# Mutating an antibody Fv against a DUF86 protein

Target, a DUF86 domain-containing protein from Bacteroidota (possibly a single domain of it): MPPKEVLKYILDIESLIKELENVISLHAGDYTKFSSNFMAVRTVERDLEIIGEAVRKLKEIDPHLKISGYKQIIGLRNMIVHAYDSIDPTTLWRILLKDIPVLKEEIKEIKK

Starting Fv: VH: EVKLVESGGGLVKLGGSLKLSCAASGFTFSSYFMSWVRQTPEKRLELVAAISSYGDSTYYPDTVKGLFTISRDNAKNTLYLQMSRLKSEDTALYYCTRAIRGWLSGDALEYWGQGTSVTVSS VL: DIVLTQSTSSLSASLGDRVTITCRASQDISNYLSWYQQRPDGTVKLLIYYADDLASGVPSRFSGSGSGTDYSLTITNLEQEDIATYFCQQDKGPLRYTFGGGTKLEIK

The two are predicted to dock like this:
């Protein structure tokens, strides 16, 4: 069991990943449906921003936690926060398909 | 060290079937998108099939859709391509490829095998 | 499908030269463009990804540039080992890759 403050961020990330999986499911895994739904795109942006902040906090607490791509996750959060326009939906969709499953497994390992 | 070793190529008659395999080692196979890319005798590179890390998403260009099937066995670290109703146009060198991983890196094909040759003849 | 055009199918250059190979996409690909080197023996190596990021172990004399629909690979201080065919590839959508026709580089 990780320390209480680490566990808080781990559970936040887990909850956000479940929400992101629901976004994929609600659009039947169809990129065109996802990208044309601006509310879904903004939800994914917000969720990824919060995940990035949680990862930043985790790295401050315990730099040895194994979260591959942590710099890129934090970098994405910074891009979202500073962007005037929305992030390209293609980028968001690739992250959902390719990178979120990896993060999910890594978070499961830290939680043990 | 990352290794991708294709096998299963050979000479096959028109309308025949063939199954290609790619043995992967040196990395966590289940963490990567994989694909088959072929190089025709004219030296053109063409995507044949691509598959997500757990196989829940696949893509096929129209030229092979319904004829070829990509699959993966993550327990055996093996990628497969089942080819059916082969045509002369399917004659090519078939590469197994592994996409780069990274949140902003796209799907660039970071590692390529040496390829396995498929020749379709009458 | 997104079509990639490499307008030059072959190039000749001298050792030490600087060469530039171009790739044009039929639509905006948002820097999701990579470059590959295929040596005469058929081995393929990733050089550049995301338009201008250098892949691991690739010499800094290789560089990528461009945006939108227009992209370039530049090789400086051309060496004998750079004899190869160079391909661009787009990956704008996940799993949906297309390739340019290739540019063969020969050393005079």
């Amino acid at each position: 069991m990780p320390p209480k403050e680490v566990l808080k961020y781990i559970l936040d990330i887990e909850s956000l990943i479940k929400e992101l999986e629901n976004v994929i499911s609600l659009h039947a895994g169809d990129y065109t449906k996802f990208s044309s739904n601006f509310m879904a795109v903004r939800t994914v942006e917000r969720d990824l921003e919060i995940i990035g902040e949680a990862v930043r906090k985790l790295k401050e607490i315990d730099p040895h936690l194994k979260i591959s791509g942590y710099k890129q996750i934090i970098g994405l959060r910074n891009m979202i926060v500073h962007a005037y326009d929305s992030i390209d939906p293609t980028t968001l969709w690739r992250i959902l398909l390719k990178d979120i499953p990896v993060l999910k497994e890594e978070i499961k390992e830290i939680k043990k | 060290e990352v290794k991708l070793v294709e096998s299963g190529g050979g000479l096959v008659k028109l309308g025949g079937s063939l199954k290609l395999s790619c043995a992967a080692s040196g990395f966590t196979f289940s963490s990567y998108f994989m694909s088959w890319v072929r190089q025709t005798p004219e030296k053109r590179l063409e995507l044949v099939a691509a598959i997500s890390s757990y196989g829940d998403s696949t893509y096929y260009p129209d030229t092979v859709k319904g004829l070829f099937t990509i699959s993966r066995d993550n327990a055996k670290n093996t990628l497969y391509l089942q080819m059916s109703r082969l045509k002369s146009e399917d004659t090519a060198l078939y590469y197994c490829t592994r996409a780069i991983r990274g949140w902003l890196s796209g799907d660039a094909l970071e590692y390529w095998g040496q390829g396995t040759s498929v020749t379709v003849s009458s | 499908d997104i079509v990639l055009t490499q307008s030059t199918s072959s190039l000749s250059a001298s050792l030490g030269d600087r060469v530039t190979i171009t790739c044009r996409a039929s639509q905006d690909i948002s820097n999701y463009l990579s470059w590959y080197q295929q040596r005469p023996d058929g081995t393929v190596k990733l050089l550049i990804y995301y338009a201008d990021d250098l892949a691991s172990g690739v010499p800094s004399r290789f560089s990528g540039s461009g945006s939108g629909t227009d992209y370039s690979l530049t090789i400086t201080n051309l060496e004998q080992e750079d004899i190869a065919t160079y391909f661009c590839q787009q990956d704008k959508g996940p799993l949906r890759y297309t390739f340019g026709g290739g540019t063969k580089l020969e050393i005079k």

Binder residues carry the chain label VH or VL, and unlabelled residues belong to the target. Numbering is sequential along each chain and follows no antibody scheme.

The site is largely helical and mixes charged side chains with nonpolar ones. At the start, VH D107 forms salt bridges with R94 and K98, VH F33 rests against L97 and K98, and VH W103 lies among residues including I73 and I95. VL loops meet D88, T91, R94 and L97.

All structures and binding effects here are computed, not measured, and may be mistaken. Each variant is built on and compared with the reference, the best design so far.

## VH D56->N

VH D56, in CDR-H2, has no steady contact with the target. What happens when it becomes a neutral amide?

Prediction: affinity increases, and this variant becomes the reference. VH N56 packs against I24. VH S52 and VH S57 settle on L97, and VH S57 hydrogen-bonds to the G29 backbone, although VL Y32 loses T91 and R94 and VH W103 loses L76. Removing the charge probably lets the loop approach a nonpolar surface more easily.

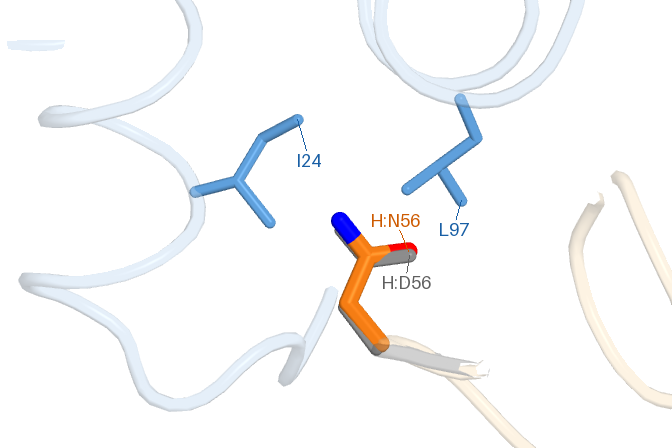
VH D56->N near target I24 and L97, with the old binder laid onto the new pose, the old side chain in gray, the new one in orange and target residues in blue. Here and below, any dashes link polar atoms that lie close in one sampled model; some don't hold up in repeat predictions, and the text doesn't count them.

## VH G102->H / VH D107->Y / VL K92->W

VH G102 grazes K98 and D99, VH D107 pairs with R94 and K98, and the VL K92 backbone hydrogen-bonds to R94. How do aromatic rings fare here?

Prediction: binding is far weaker. No reliable pose emerges, so new contacts cannot be described. Lost salt bridges and crowding are plausible causes, but no single mutation can be blamed.

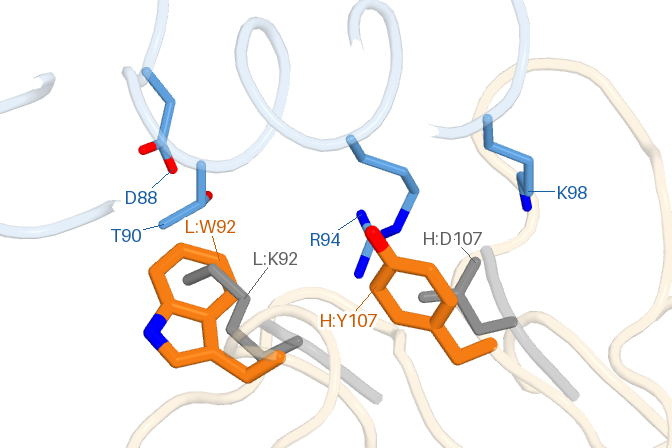
VL K92->W and VH D107->Y near target D88, T90, R94 and K98, with the variant laid onto the earlier design's pose.

## VH R101->Y / VH G102->R / VL P94->Q

VH R101 lies against V102, VH G102 skims K98 and D99, and VL P94 rests on R94. What follows from changing them together?

Prediction: affinity decreases sharply, and the binder again cannot be placed with confidence. Replacing glycine and proline may disturb both CDR3 loops. This variant and the previous one each enlarge VH G102, though neither tests that alone.

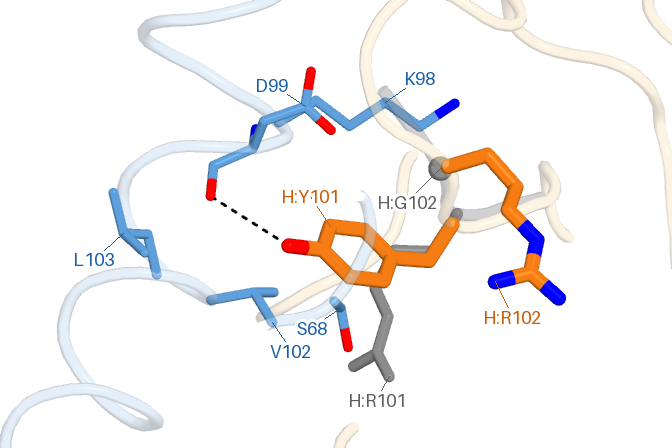
VH R101->Y and VH G102->R near target S68, K98, D99, V102 and L103.

## VH S53->P

VH S53 only brushes L97 and K98. What does proline do in this part of CDR-H2?

Prediction: the variant binds far more weakly, with no dependable pose. The serine's faint contacts do not explain this. Proline restricts the backbone and removes its amide hydrogen, which may upset the loop in this reference.

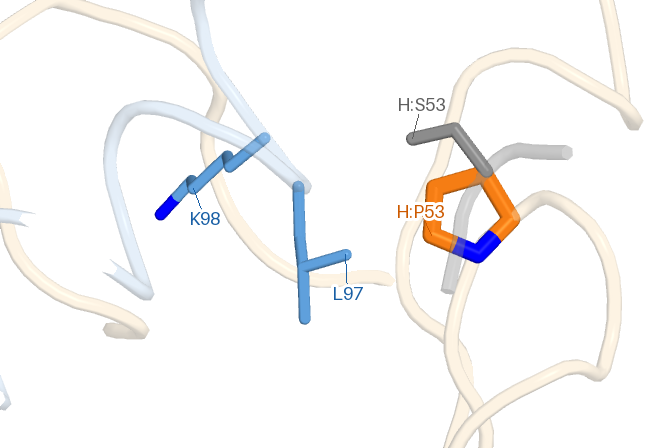
VH S53->P near target L97 and K98.

## VL D91->W

VL D91, in CDR-L3, hydrogen-bonds to R94 through its backbone. Does the side chain matter?

Prediction: affinity is essentially unchanged, so the reference stays. VL W91 keeps the bond and also packs against R94, while VH R101 gains K98 and VH W103 gains L76 and I100. A backbone bond can survive a very different side chain, and extra contacts need not add affinity.

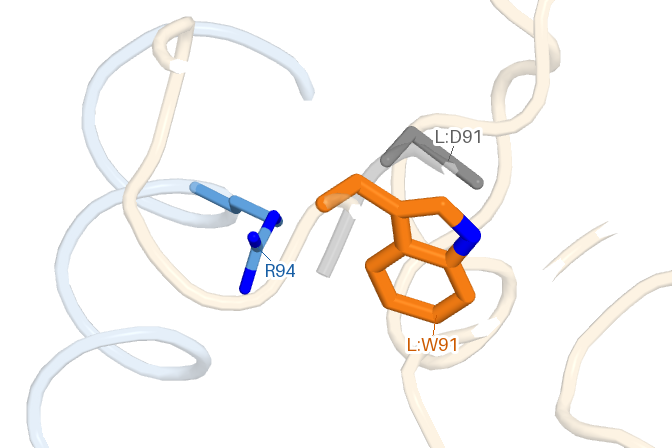
VL D91->W beside target R94.

## VH R101->L

VH R101, in CDR-H3, leans on V102. How does leucine compare?

Prediction: the variant binds more tightly and becomes the reference, carrying VH N56 and VH L101. The leucine packs on the same valine. It likely suits that nonpolar partner better, and it removes a positive charge near K98.

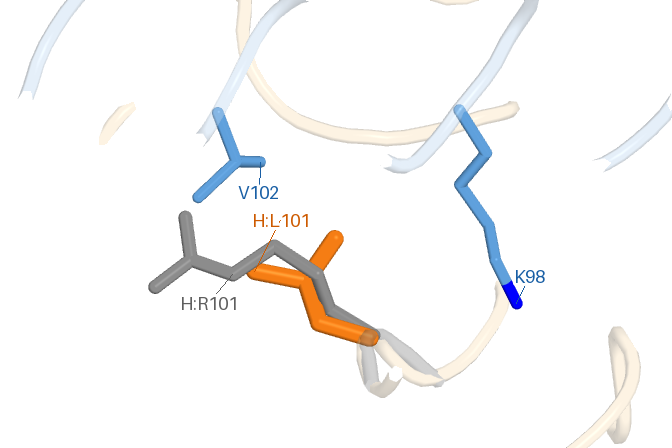
VH R101->L near target K98 and V102.

## VH S53->P with VH L101 present

VH S53 still makes only glancing contact with L97 and K98. How does proline behave in this background?

Prediction: affinity decreases. The pose shifts, bringing VH P53 and VH F33 onto V102, while VH S30 and VH S31 hydrogen-bond to K66 and S68. VH F33 leaves L97, VH Y54 leaves P101, and VH S57 loses its bond to G29. The new contacts apparently do not repay those lost.

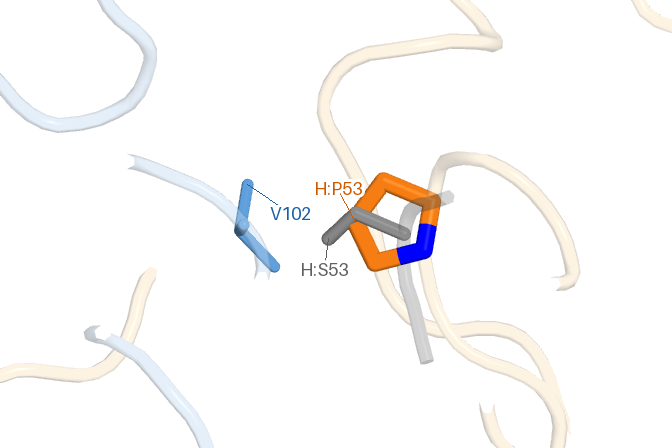
VH S53->P near target V102, with the old binder laid onto the new pose.

## VH F33->I

VH F33, in CDR-H1, covers L97 and K98. What if a smaller, branched hydrophobe takes its place?

Prediction: affinity falls steeply. VH I33 keeps K98 but loses L97. VH S53 gains contact with P101 and a hydrogen bond to the L97 backbone, and the VH G102 backbone bonds to K98, without making up the loss. The broad ring seems necessary to span both target residues.

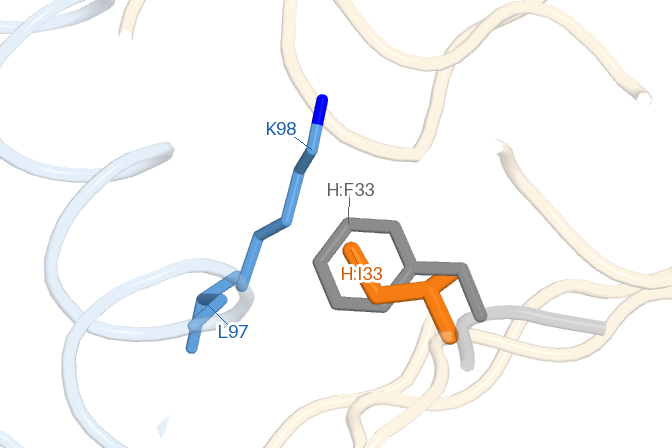
VH F33->I near target L97 and K98.

## VH L104->Y

VH L104, in CDR-H3, lightly touches Q72, T91, I95 and D99. What does a larger side chain do?

Prediction: the variant binds more weakly. VH Y104 packs against Q72 and T91, but neighbouring VH W103 loses L103. The added ring may nudge the tryptophan from its seat.

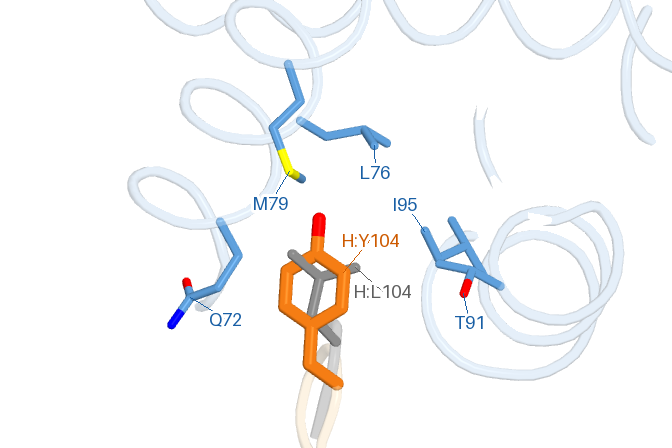
VH L104->Y near target Q72, L76, M79, T91 and I95.

## VH L104->N / VL G93->D / VL R96->F

VH L104 has the same light contacts, VL G93 grazes T90 and R94, and VL R96 has no steady partner. How does this combination fare?

Prediction: a large decrease in affinity follows. VH N104 and VL D93 remain marginal contacts, VL F96 finds no partner, and the VH I100 backbone gains a bond to K98. These contacts leave the loss unexplained. Placing polar asparagine beside I95 may contribute, but that mutation is not isolated.

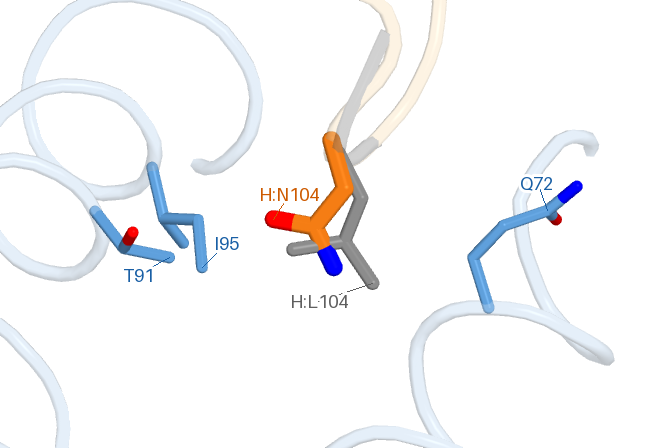
VH L104->N near target Q72, T91 and I95.

## VH S57->A / VH A108->G / VL G93->I

VH S57 bonds to the G29 backbone and packs on L97, VH A108 has no steady contact, and VL G93 skims T90 and R94. What comes of trimming the VH side chains and adding one in VL?

Prediction: affinity increases, and all three mutations join the reference. VH A57 packs on G29 and L97, VL I93 reaches Y31, and VH G108 stays out of contact. VL R96 gains a salt bridge with D30 and the VH I100 backbone bonds to K98, while VH W103 loses L103 and VH D107 loses its packing on R94. Wider coverage around G29, D30 and Y31 may explain the gain, which belongs to the set as a whole.

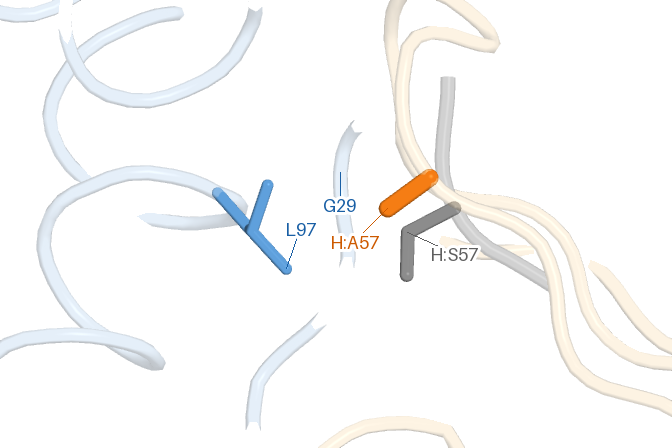
VH S57->A near target G29 and L97.

## VL L95->F

VL L95, in CDR-L3, just reaches L97. What is the effect of phenylalanine?

Prediction: the variant binds more weakly, even though VL F95 packs against L97. The contacts offer no explanation. The ring may fit poorly among the binder residues already surrounding L97.

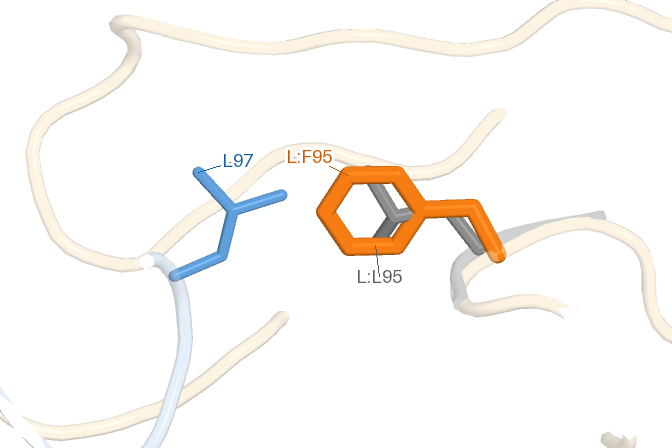
VL L95->F beside target L97.

## VH S31->T / VH S53->P / VL A55->Q

VH S31 brushes K98 and V102, VH S53 now packs on P101, and VL A55 has no steady target contact. What does proline do in this company?

Prediction: affinity stays about level, and the reference is retained. VH P53 keeps the P101 contact, VH T31 additionally grazes P101 and E105, and VL Q55 finds no partner. Proline's cost seems to depend on context: the loop may now accommodate it, or the accompanying mutations may offset it.

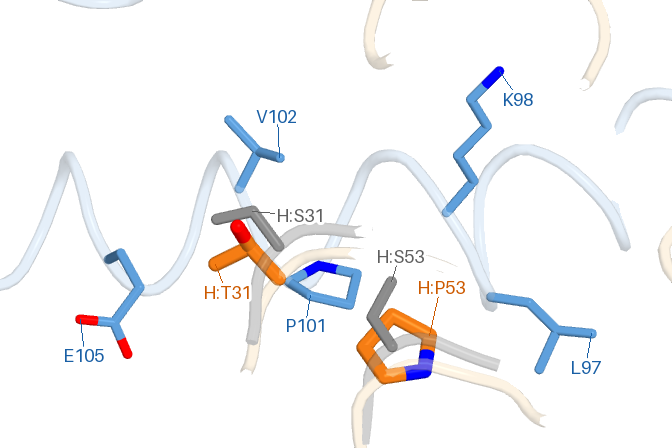
VH S53->P and VH S31->T near target L97, K98, P101, V102 and E105.

## VH S53->F / VH N56->W / VH A57->S

These CDR-H2 residues rest on P101, on I24, and on G29 and L97, respectively. How does the loop respond to added rings and a restored serine?

Prediction: binding is much weaker. VH F53 packs on K98 and P101, VH W56 meets E21 instead of I24, and VH S57 regains its bond to G29. VL K92 picks up T90, but VH Y54 loses P101. Bulk may displace the loop, although the mutations cannot be judged separately.

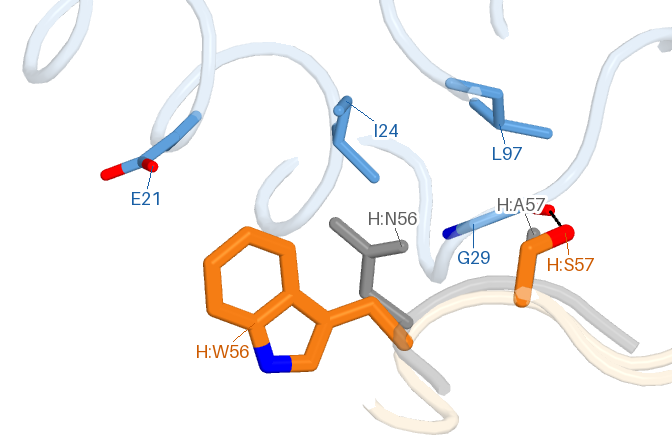
VH N56->W and VH A57->S near target E21, I24, G29 and L97.

## VH S31->D / VH S52->N / VH W103->N

VH S31 skims K98 and V102, VH S52 packs on L97, and VH W103 lies against G69, Q72, I73, I95 and D99. What do these polar replacements do?

Prediction: affinity drops heavily. VH N103 keeps Q72 and hydrogen-bonds to D99 but gives up G69, I73 and I95. VH N52 only grazes L97, VH D31 loses steady contact, and a backbone bond to K98 passes from VH I100 to VH G102. Lost nonpolar packing is the likeliest cause, though the tryptophan is not tested alone.

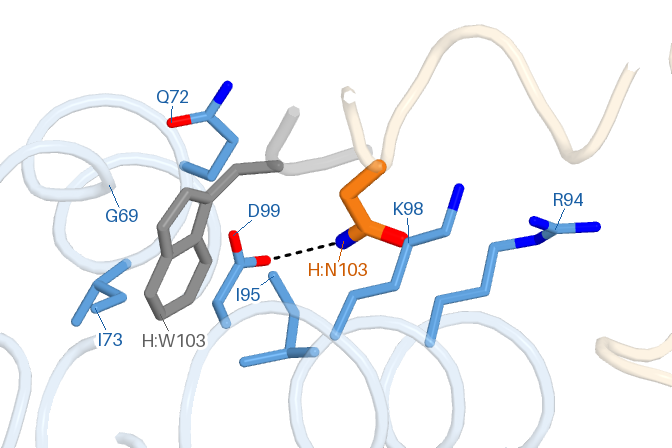
VH W103->N near target G69, Q72, I73, R94, I95, K98 and D99.

## What this target wants

The best design carries VH D56->N / VH S57->A / VH R101->L / VH A108->G / VL G93->I. It is predicted to bind far more tightly than the starting Fv, with a confidently modelled interface.

Final Fv: VH: EVKLVESGGGLVKLGGSLKLSCAASGFTFSSYFMSWVRQTPEKRLELVAAISSYGNATYYPDTVKGLFTISRDNAKNTLYLQMSRLKSEDTALYYCTRAILGWLSGDGLEYWGQGTSVTVSS VL: DIVLTQSTSSLSASLGDRVTITCRASQDISNYLSWYQQRPDGTVKLLIYYADDLASGVPSRFSGSGSGTDYSLTITNLEQEDIATYFCQQDKIPLRYTFGGGTKLEIK

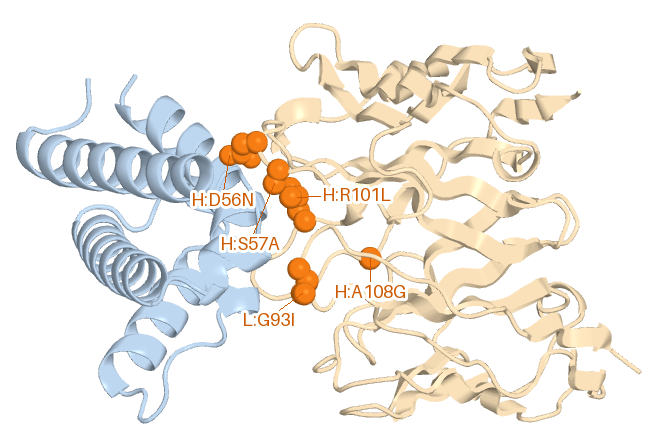
The final complex, with the target in pale blue, the binder in pale orange and side chains that differ from the start as orange spheres.

The predictions favor a binder centred on R94, L97 and K98. Acidic VH D107 pairs with R94 and K98, backed by backbone hydrogen bonds from both CDR3 loops. Aromatic VH F33 covers L97 and K98, VH W103 packs against I73 and I95, and VH Y54 meets P101, K104 and E105.

Around that core, single mutations support neutral VH N56 beside I24 and aliphatic VH L101 against V102. Small VH A57 at G29 and nonpolar VL I93 at Y31 are supported only together with VH G108, in a design where VL R96 pairs with D30.

The predictions disfavor isoleucine at VH 33 and larger rings at VH 104 or VL 95. Proline at VH 53 is risky and at best appears in a variant with unchanged predicted affinity. Combinations that enlarge VH G102, crowd CDR-H2 or replace VH W103 with a small polar residue are also best avoided.